The starting design was a 119-residue nanobody set against the strands of a bacterial HPr domain-containing protein. All structures and outcomes here are computed predictions, untested by experiment.

Target sequence: MVKEIMLHSAEDLRQFMYLAMQSVEDIGVHTVEGKIADAKSILGLMALDYNKPVRVVTEDPHFLKQIDRWAE

Starting nanobody: EVQLVESGGGVVQPGGSLRLSCAASGSTFSSLVLYWYRQAAGIERELIATIYRRGMAFYVDSVKGRFTISRDNSENTMYLQMNSLRAEDTGLYYCAARYSGIPFDGDYWGQGTLVTVSS

Predicted structure:
Amino acid sequence: MVKEIMLHSAEDLRQFMYLAMQSVEDIGVHTVEGKIADAKSILGLMALDYNKPVRVVTEDPHFLKQIDRWAE
Amino acid sequence: EVQLVESGGGVVQPGGSLRLSCAASGSTFSSLVLYWYRQAAGIERELIATIYRRGMAFYVDSVKGRFTISRDNSENTMYLQMNSLRAEDTGLYYCAARYSGIPFDGDYWGQGTLVTVSS
Repeated sequence: MVKEIMLHSAEDLRQFMYLAMQSVEDIGVHTVEGKIADAKSILGLMALDYNKPVRVVTEDPHFLKQIDRWAE
Repeated sequence: EVQLVESGGGVVQPGGSLRLSCAASGSTFSSLVLYWYRQAAGIERELIATIYRRGMAFYVDSVKGRFTISRDNSENTMYLQMNSLRAEDTGLYYCAARYSGIPFDGDYWGQGTLVTVSS
């Protein structure tokens, strides 16, 4: 399952990671440039470019609903 | 600590197929998220596919529909089935791994296996 989102600030990123850490499922974040990070890894997430939308890939439907506030 | 060894690379004609393997050791394989990357000459290494712990796969658009990533936890091995190969698929293919759910852990990398698509 995939959802495209836009994280506009460091606060958005912190909230996103907080929600991701509560899931037992894998959550991947993919950029249009082909970079990837584990949403539960602060070093990985901080290395990505957030000036463009990112694709969130997971099998956790609850998490996908929680991140709707950052969808387009 | 995690050691990854790729195999299965070789020379293949356009339109052909090849299956790459990535054998893992030094870890609990079922706890790893696994990746295939490739690097053509003069280009940055690019992600091509990811397989998550429960078997969900993600592919970049350039390989979607032609490549299939899979994992066999009983053999501690990840695979990449590559079909309908094209000259632009030529490159050095790397497997990579990361423990999921462990913050601040880094990635582990194999040494690469060469795939050449040439007639």

CDR2 supplied most of the interface. Its Y52 and F58 lay around target H30 and V57, while R53 and R54 formed salt bridges with target D26 and E25, respectively. Nearby, the binder's Y35, L47 and T50 gathered around target I36. Numbering is sequential along each chain, not by an antibody scheme, and residues belong to the binder unless marked as the target's.

Trial 1 made two CDR3 substitutions, S100R and P103Y. The serine had hydrogen-bonded to target D26, and the proline had grazed target K40. The modelled interaction was essentially unchanged, so the starting design remained the current lead. R100 only brushed target D26 and Y103 found no lasting partner, suggesting that the serine's bond was dispensable.

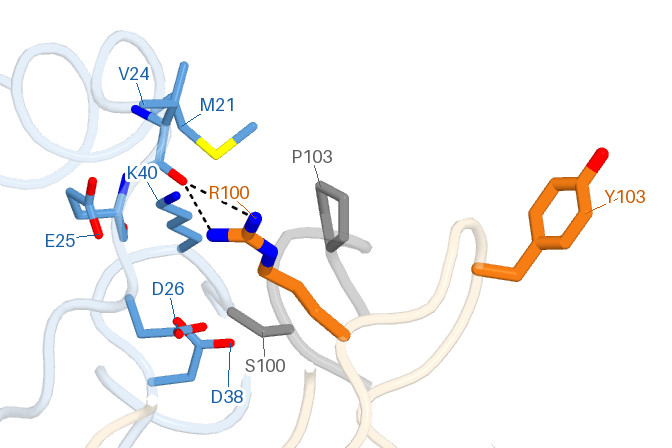
S100R and P103Y near target D26 and K40, with old side chains gray, new ones orange and target residues blue. The close-ups each come from a single predicted structure, whose polar contacts are dashed; only those that persist from model to model count as bonds in the text.

Trial 2 combined R54Q and F58I in CDR2, replacing the salt bridge partner of target E25 and a ring resting on target V2, H30, R55 and V57. The calculation disfavored the pair. No reliable pose emerged, though losing both a charge and a broad aromatic surface is a plausible cause.

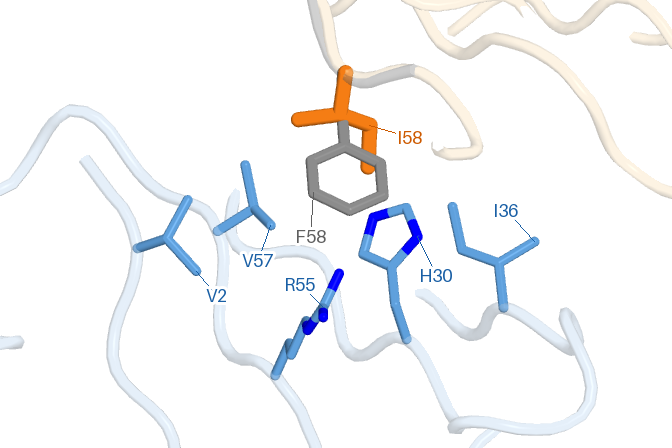
F58I laid onto the earlier pose, beside target H30, R55 and V57.

In trial 3, T50Q changed a CDR2 contact with target I36, and S100R again replaced the serine bonded to target D26. The modelled interaction got weaker, and the binder's placement was uncertain. Since S100R had been tolerated in trial 1, suspicion falls on the longer side chain at position 50.

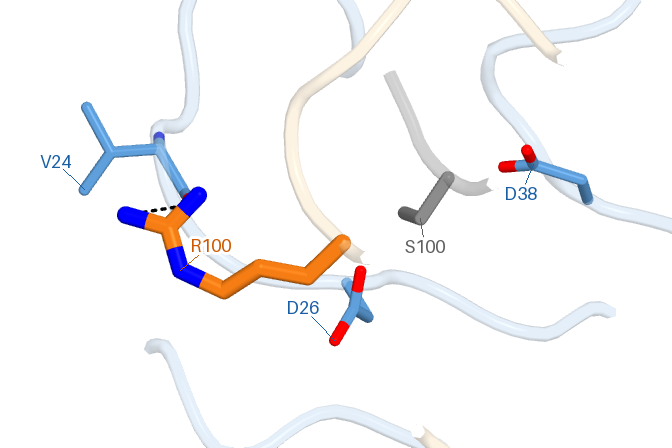
S100R with target V24, D26 and D38.

Trial 4 paired Y35Q, at CDR1's contact with target I36, and G101I, at a CDR3 glycine skimming target D38 and K40. This variant was disfavored and could not be placed with confidence. Glutamine may have covered the target's isoleucine poorly, or the loop may have needed glycine's flexibility.

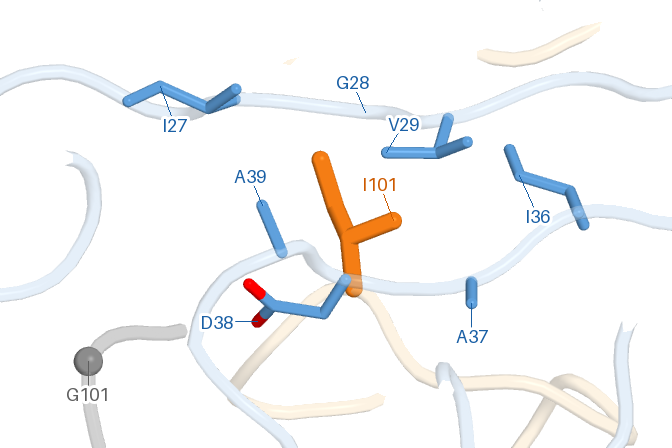
G101I laid onto the earlier pose, near target I36, A37 and D38.

Trial 5 introduced Y35D and Y52H. Y35 had covered target I36, while Y52 had lain against target D26, G28 and V57 and hydrogen-bonded to target H30. The modelled interaction became much weaker, with no dependable pose. Burying a carboxylate against a hydrophobic side chain is costly, and histidine may have been too small to replace tyrosine.

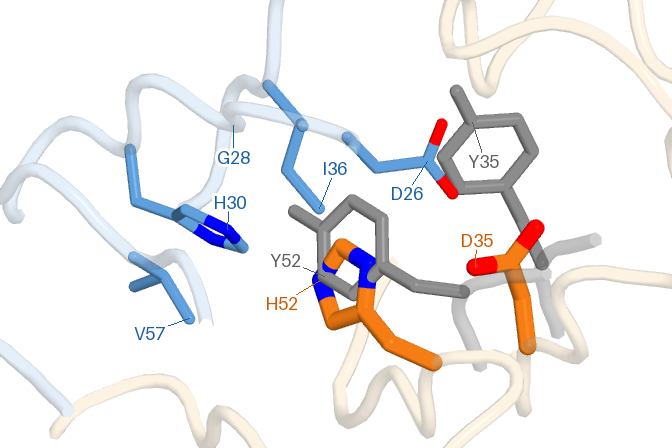
Y35D and Y52H among target D26, H30, I36 and V57.

Trial 6 changed the same tyrosines, the partners of target I36 and H30, through Y35N and Y52Q. The calculation strongly disfavored this too, leaving the pose unresolved. Both replacements were neutral, so losing the rings explains the two trials better than charge alone.

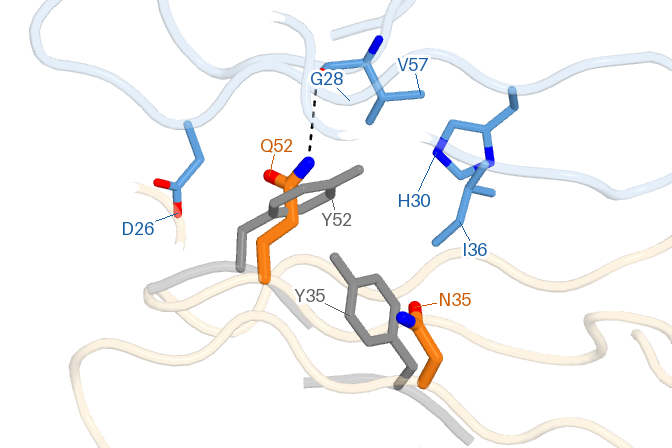
Y35N and Y52Q among target G28, H30, I36 and V57.

Trial 7 made M56A and F58Y in CDR2. The methionine had stretched across target V57, T58 and E59, beside the phenylalanine's patch around target R55. The modelled interaction got stronger, and this became the current lead. A56 touched target E59 and hydrogen-bonded to it through its own backbone. Y58 kept most of the ring contacts and added a hydrogen bond to target R55, while T50 gained contact with target H30. Either substitution could account for the gain.

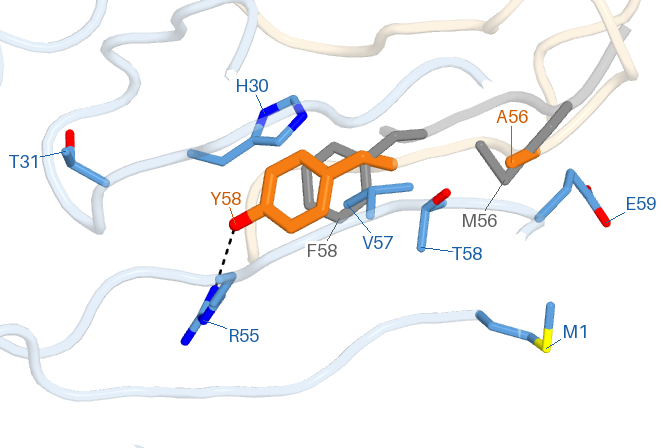
M56A and F58Y with target H30, R55, V57 and E59.

Trial 8 tested V33R, at a CDR1 residue just reaching target D26, with Y58Q, at the ring bonded to target R55. The result was a weaker modelled interaction. R33 made only glancing contacts, and Q58 still met target H30 and V57 but lost target R55. R53 also lost part of its hold on target D26, so the cost may have been spread across both sites.

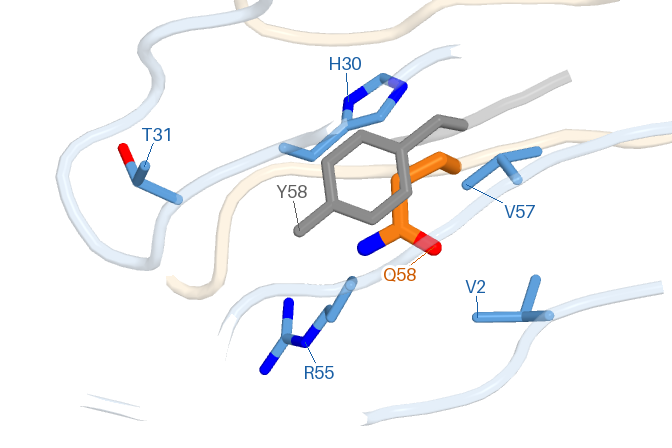
Y58Q beside target H30, R55 and V57.

In trial 9, Y52I replaced the ring bonded to target H30, and A56Y enlarged the residue against target E59. The pair was heavily disfavored. There was no trustworthy pose to inspect, but isoleucine cannot make tyrosine's hydrogen bond, and a ring at 56 may have crowded the site.

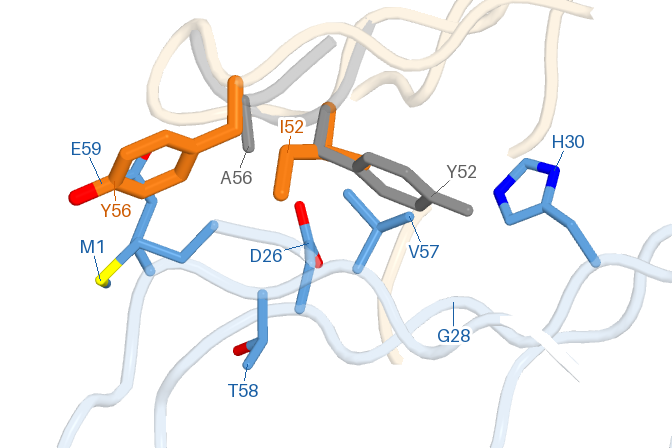
Y52I and A56Y laid onto the earlier pose, near target H30, V57 and E59.

Trial 10 brought V33I in CDR1 and A57P in CDR2, where the old residues lightly touched target D26 and V57, respectively. The calculation showed no real preference, and neither was kept. I33 settled against target D26 while P57 stayed peripheral, so a little extra packing apparently counted for little.

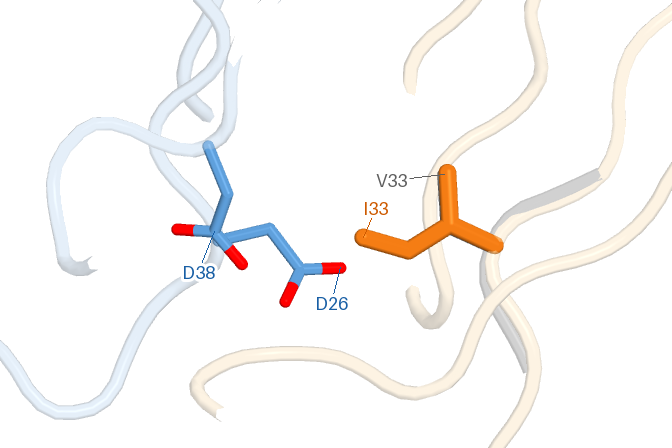
V33I near target D26 and D38.

Trial 11 combined V33E and R53K around target D26, which the valine had grazed and the arginine had held by a salt bridge and a backbone hydrogen bond. The modelled interaction weakened sharply, and no clear pose remained. Glutamate may have repelled the aspartate, and lysine may have failed to reproduce arginine's geometry.

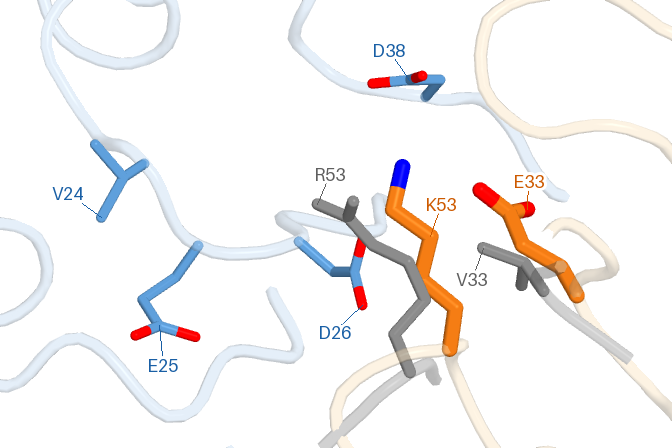
V33E and R53K around target E25 and D26.

Trial 12 made I102E and P103S at CDR3 positions with no consistent target contact. The calculation favored the pair, which joined the current lead. S103 hydrogen-bonded to S41 in a target loop, and E102 just reached target D38. Replacing proline frees a backbone NH and loosens the chain, which may have helped CDR3 approach.

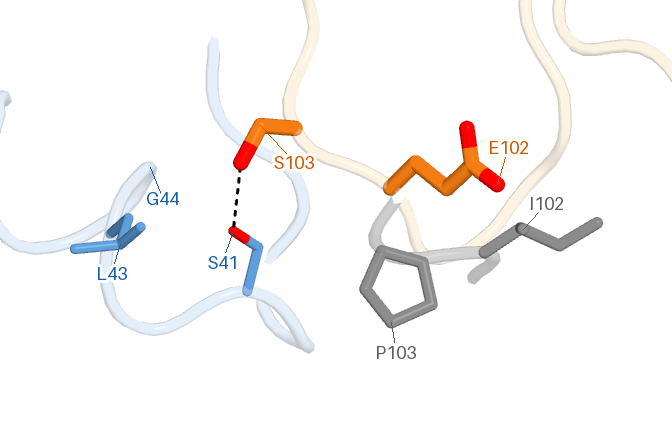
I102E and P103S near target S41, L43 and G44, with the old binder laid onto the new pose.

Trial 13 retried A57P, at the fringe of target V2 and V57, alongside D105S, at a CDR3 residue with no regular partner. The modelled interaction held level, so the current lead stood. P57 only brushed target V57 and S105 stayed uninvolved, as might be expected at the margins.

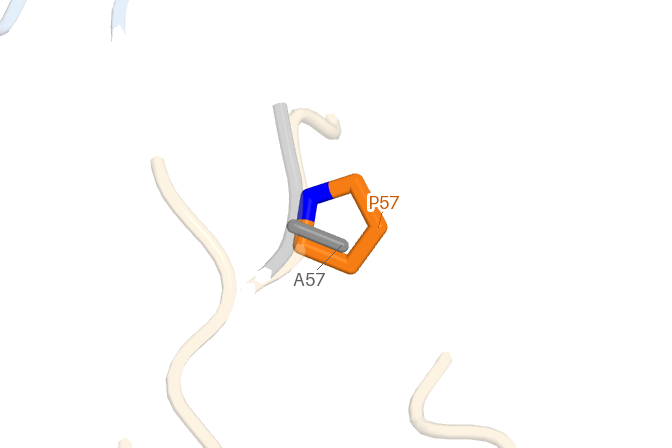
A57P, with no target residue close enough to be drawn.

Trial 14 placed two aspartates in CDR3 through R98D and G106D. R98 had formed a salt bridge with target D38, whereas G106 had no stable contact. The modelled interaction strengthened, and both were carried forward. Neither aspartate engaged the target, and S100 and G101 lost their hydrogen bonds to it, but E102 now rested on target A37 and D38 despite the neighboring like charge. The loop may have shifted, though the contacts do not clearly explain the gain.

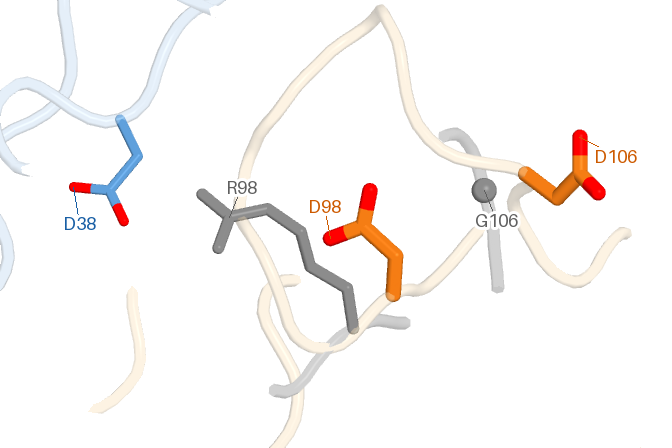
R98D and G106D with target D38.

Trial 15 made Y58F and S103T. Y58 had hydrogen-bonded to target R55, and S103 by now lay against target K35 and bonded to the backbone of target I36. These modest chemical changes were strongly disfavored. T103 preserved the serine's bonds, whereas F58 lost its hydrogen bond and its contact with target V2. That points toward the tyrosine hydroxyl, although threonine's added bulk cannot be excluded.

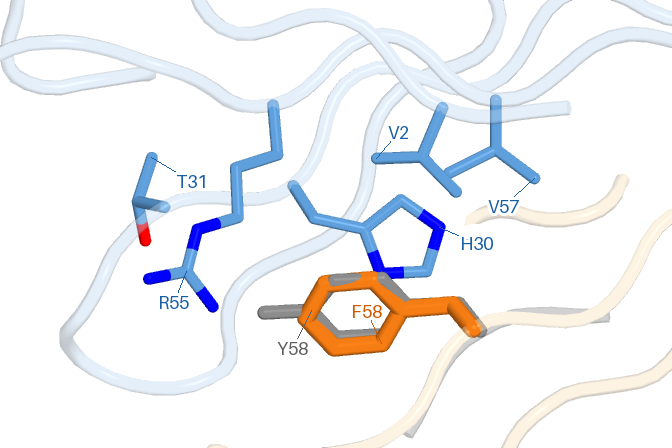
Y58F beside target V2, H30, R55 and V57.

In trial 16, R54K altered the salt bridge partner of target E25, and S103D replaced the serine bonded to target I36. The modelled interaction came out far weaker. K54 kept the salt bridge, but D103 and E102 both lost their contacts, suggesting that another acidic residue pulled this stretch of CDR3 out of place.

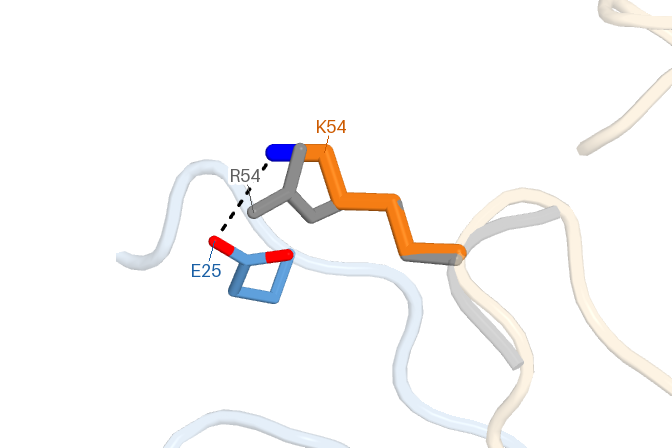
R54K facing target E25.

Trial 17 paired Y58D, at the ring over target H30 and R55, with E102I, at the contact with target A37 and D38. The calculation disfavored it. D58 formed a salt bridge with target R55 and I102 kept the packing, but framework D61 lost its own bridge to that arginine, and S103 lost part of its hold. The new charge pair may simply have displaced an existing one.

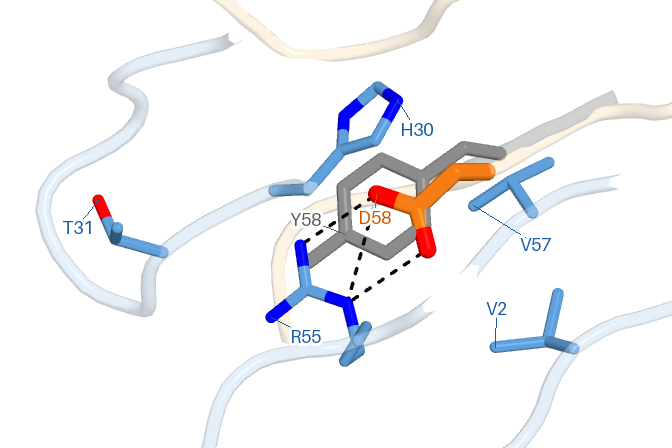
Y58D beside target H30, R55 and V57.

Trial 18 introduced A56V, where alanine had met target T58 and E59, and F104P, at a CDR3 residue without a lasting contact. A much weaker modelled interaction followed. V56 lacked the backbone bond to target E59, and E102 left target A37 and D38. Valine's branching or proline's rigidity may have distorted the respective loop.

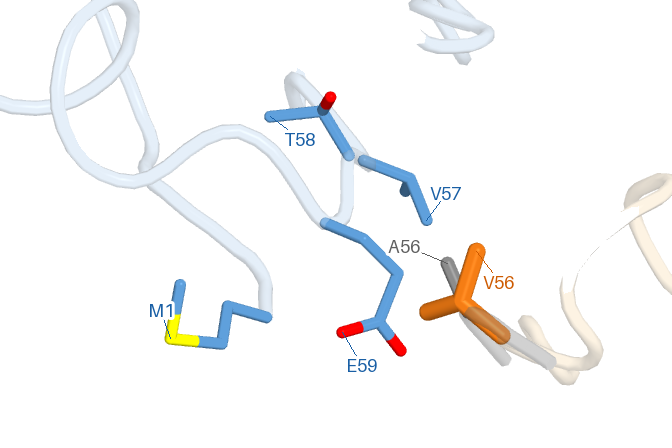
A56V against target V57, T58 and E59.

Trial 19 put two tyrosines into CDR2 with R53Y and G55Y, replacing the arginine paired with target D26 and a glycine grazing target E59. The variant was disfavored by a wide margin and had no convincing pose. The lost charge and added bulk are both plausible causes.

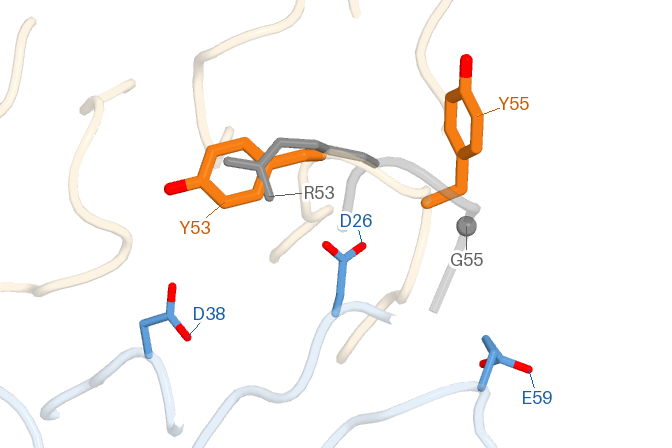
R53Y and G55Y with target D26, D38 and E59.

The best design overall came from trial 14 and carried M56A, F58Y, R98D, I102E, P103S and G106D. Its modelled interaction was much stronger than the starting design's, with moderate confidence in the predicted interface.

Final nanobody: EVQLVESGGGVVQPGGSLRLSCAASGSTFSSLVLYWYRQAAGIERELIATIYRRGAAYYVDSVKGRFTISRDNSENTMYLQMNSLRAEDTGLYYCAADYSGESFDDDYWGQGTLVTVSS

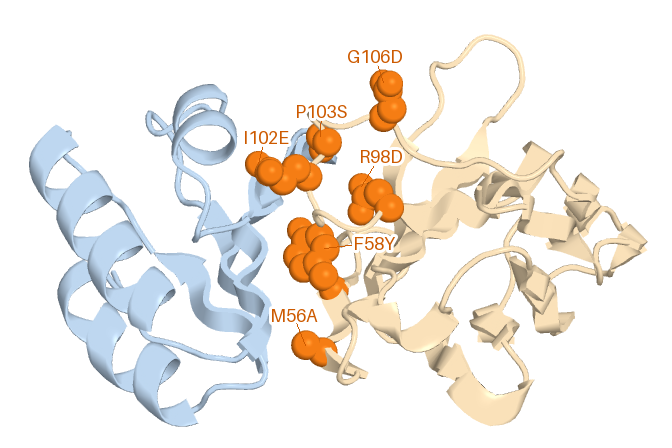
The final complex, with the target pale blue, the binder pale orange and the changed side chains as orange spheres.

For this target, the predictions favor an aromatic core: Y35 joining L47 over target I36, Y52 bonded to target H30, and Y58 covering target V57 while bonding to target R55. Around it, they favor complementary charges, with R53 and R54 facing target D26 and E25, and D61 facing target R55. Small residues appear to suit the backbone contacts, namely alanine at 56 by target E59 and serine at 103 along target I36, with E102 resting on target A37 and D38.

Because substitutions came in pairs, these individual preferences remain inferences. The calculations nevertheless argue against removing the core rings or the arginine at 53, placing acids at 33, 35 or 103, and putting branched side chains at 56 or 103.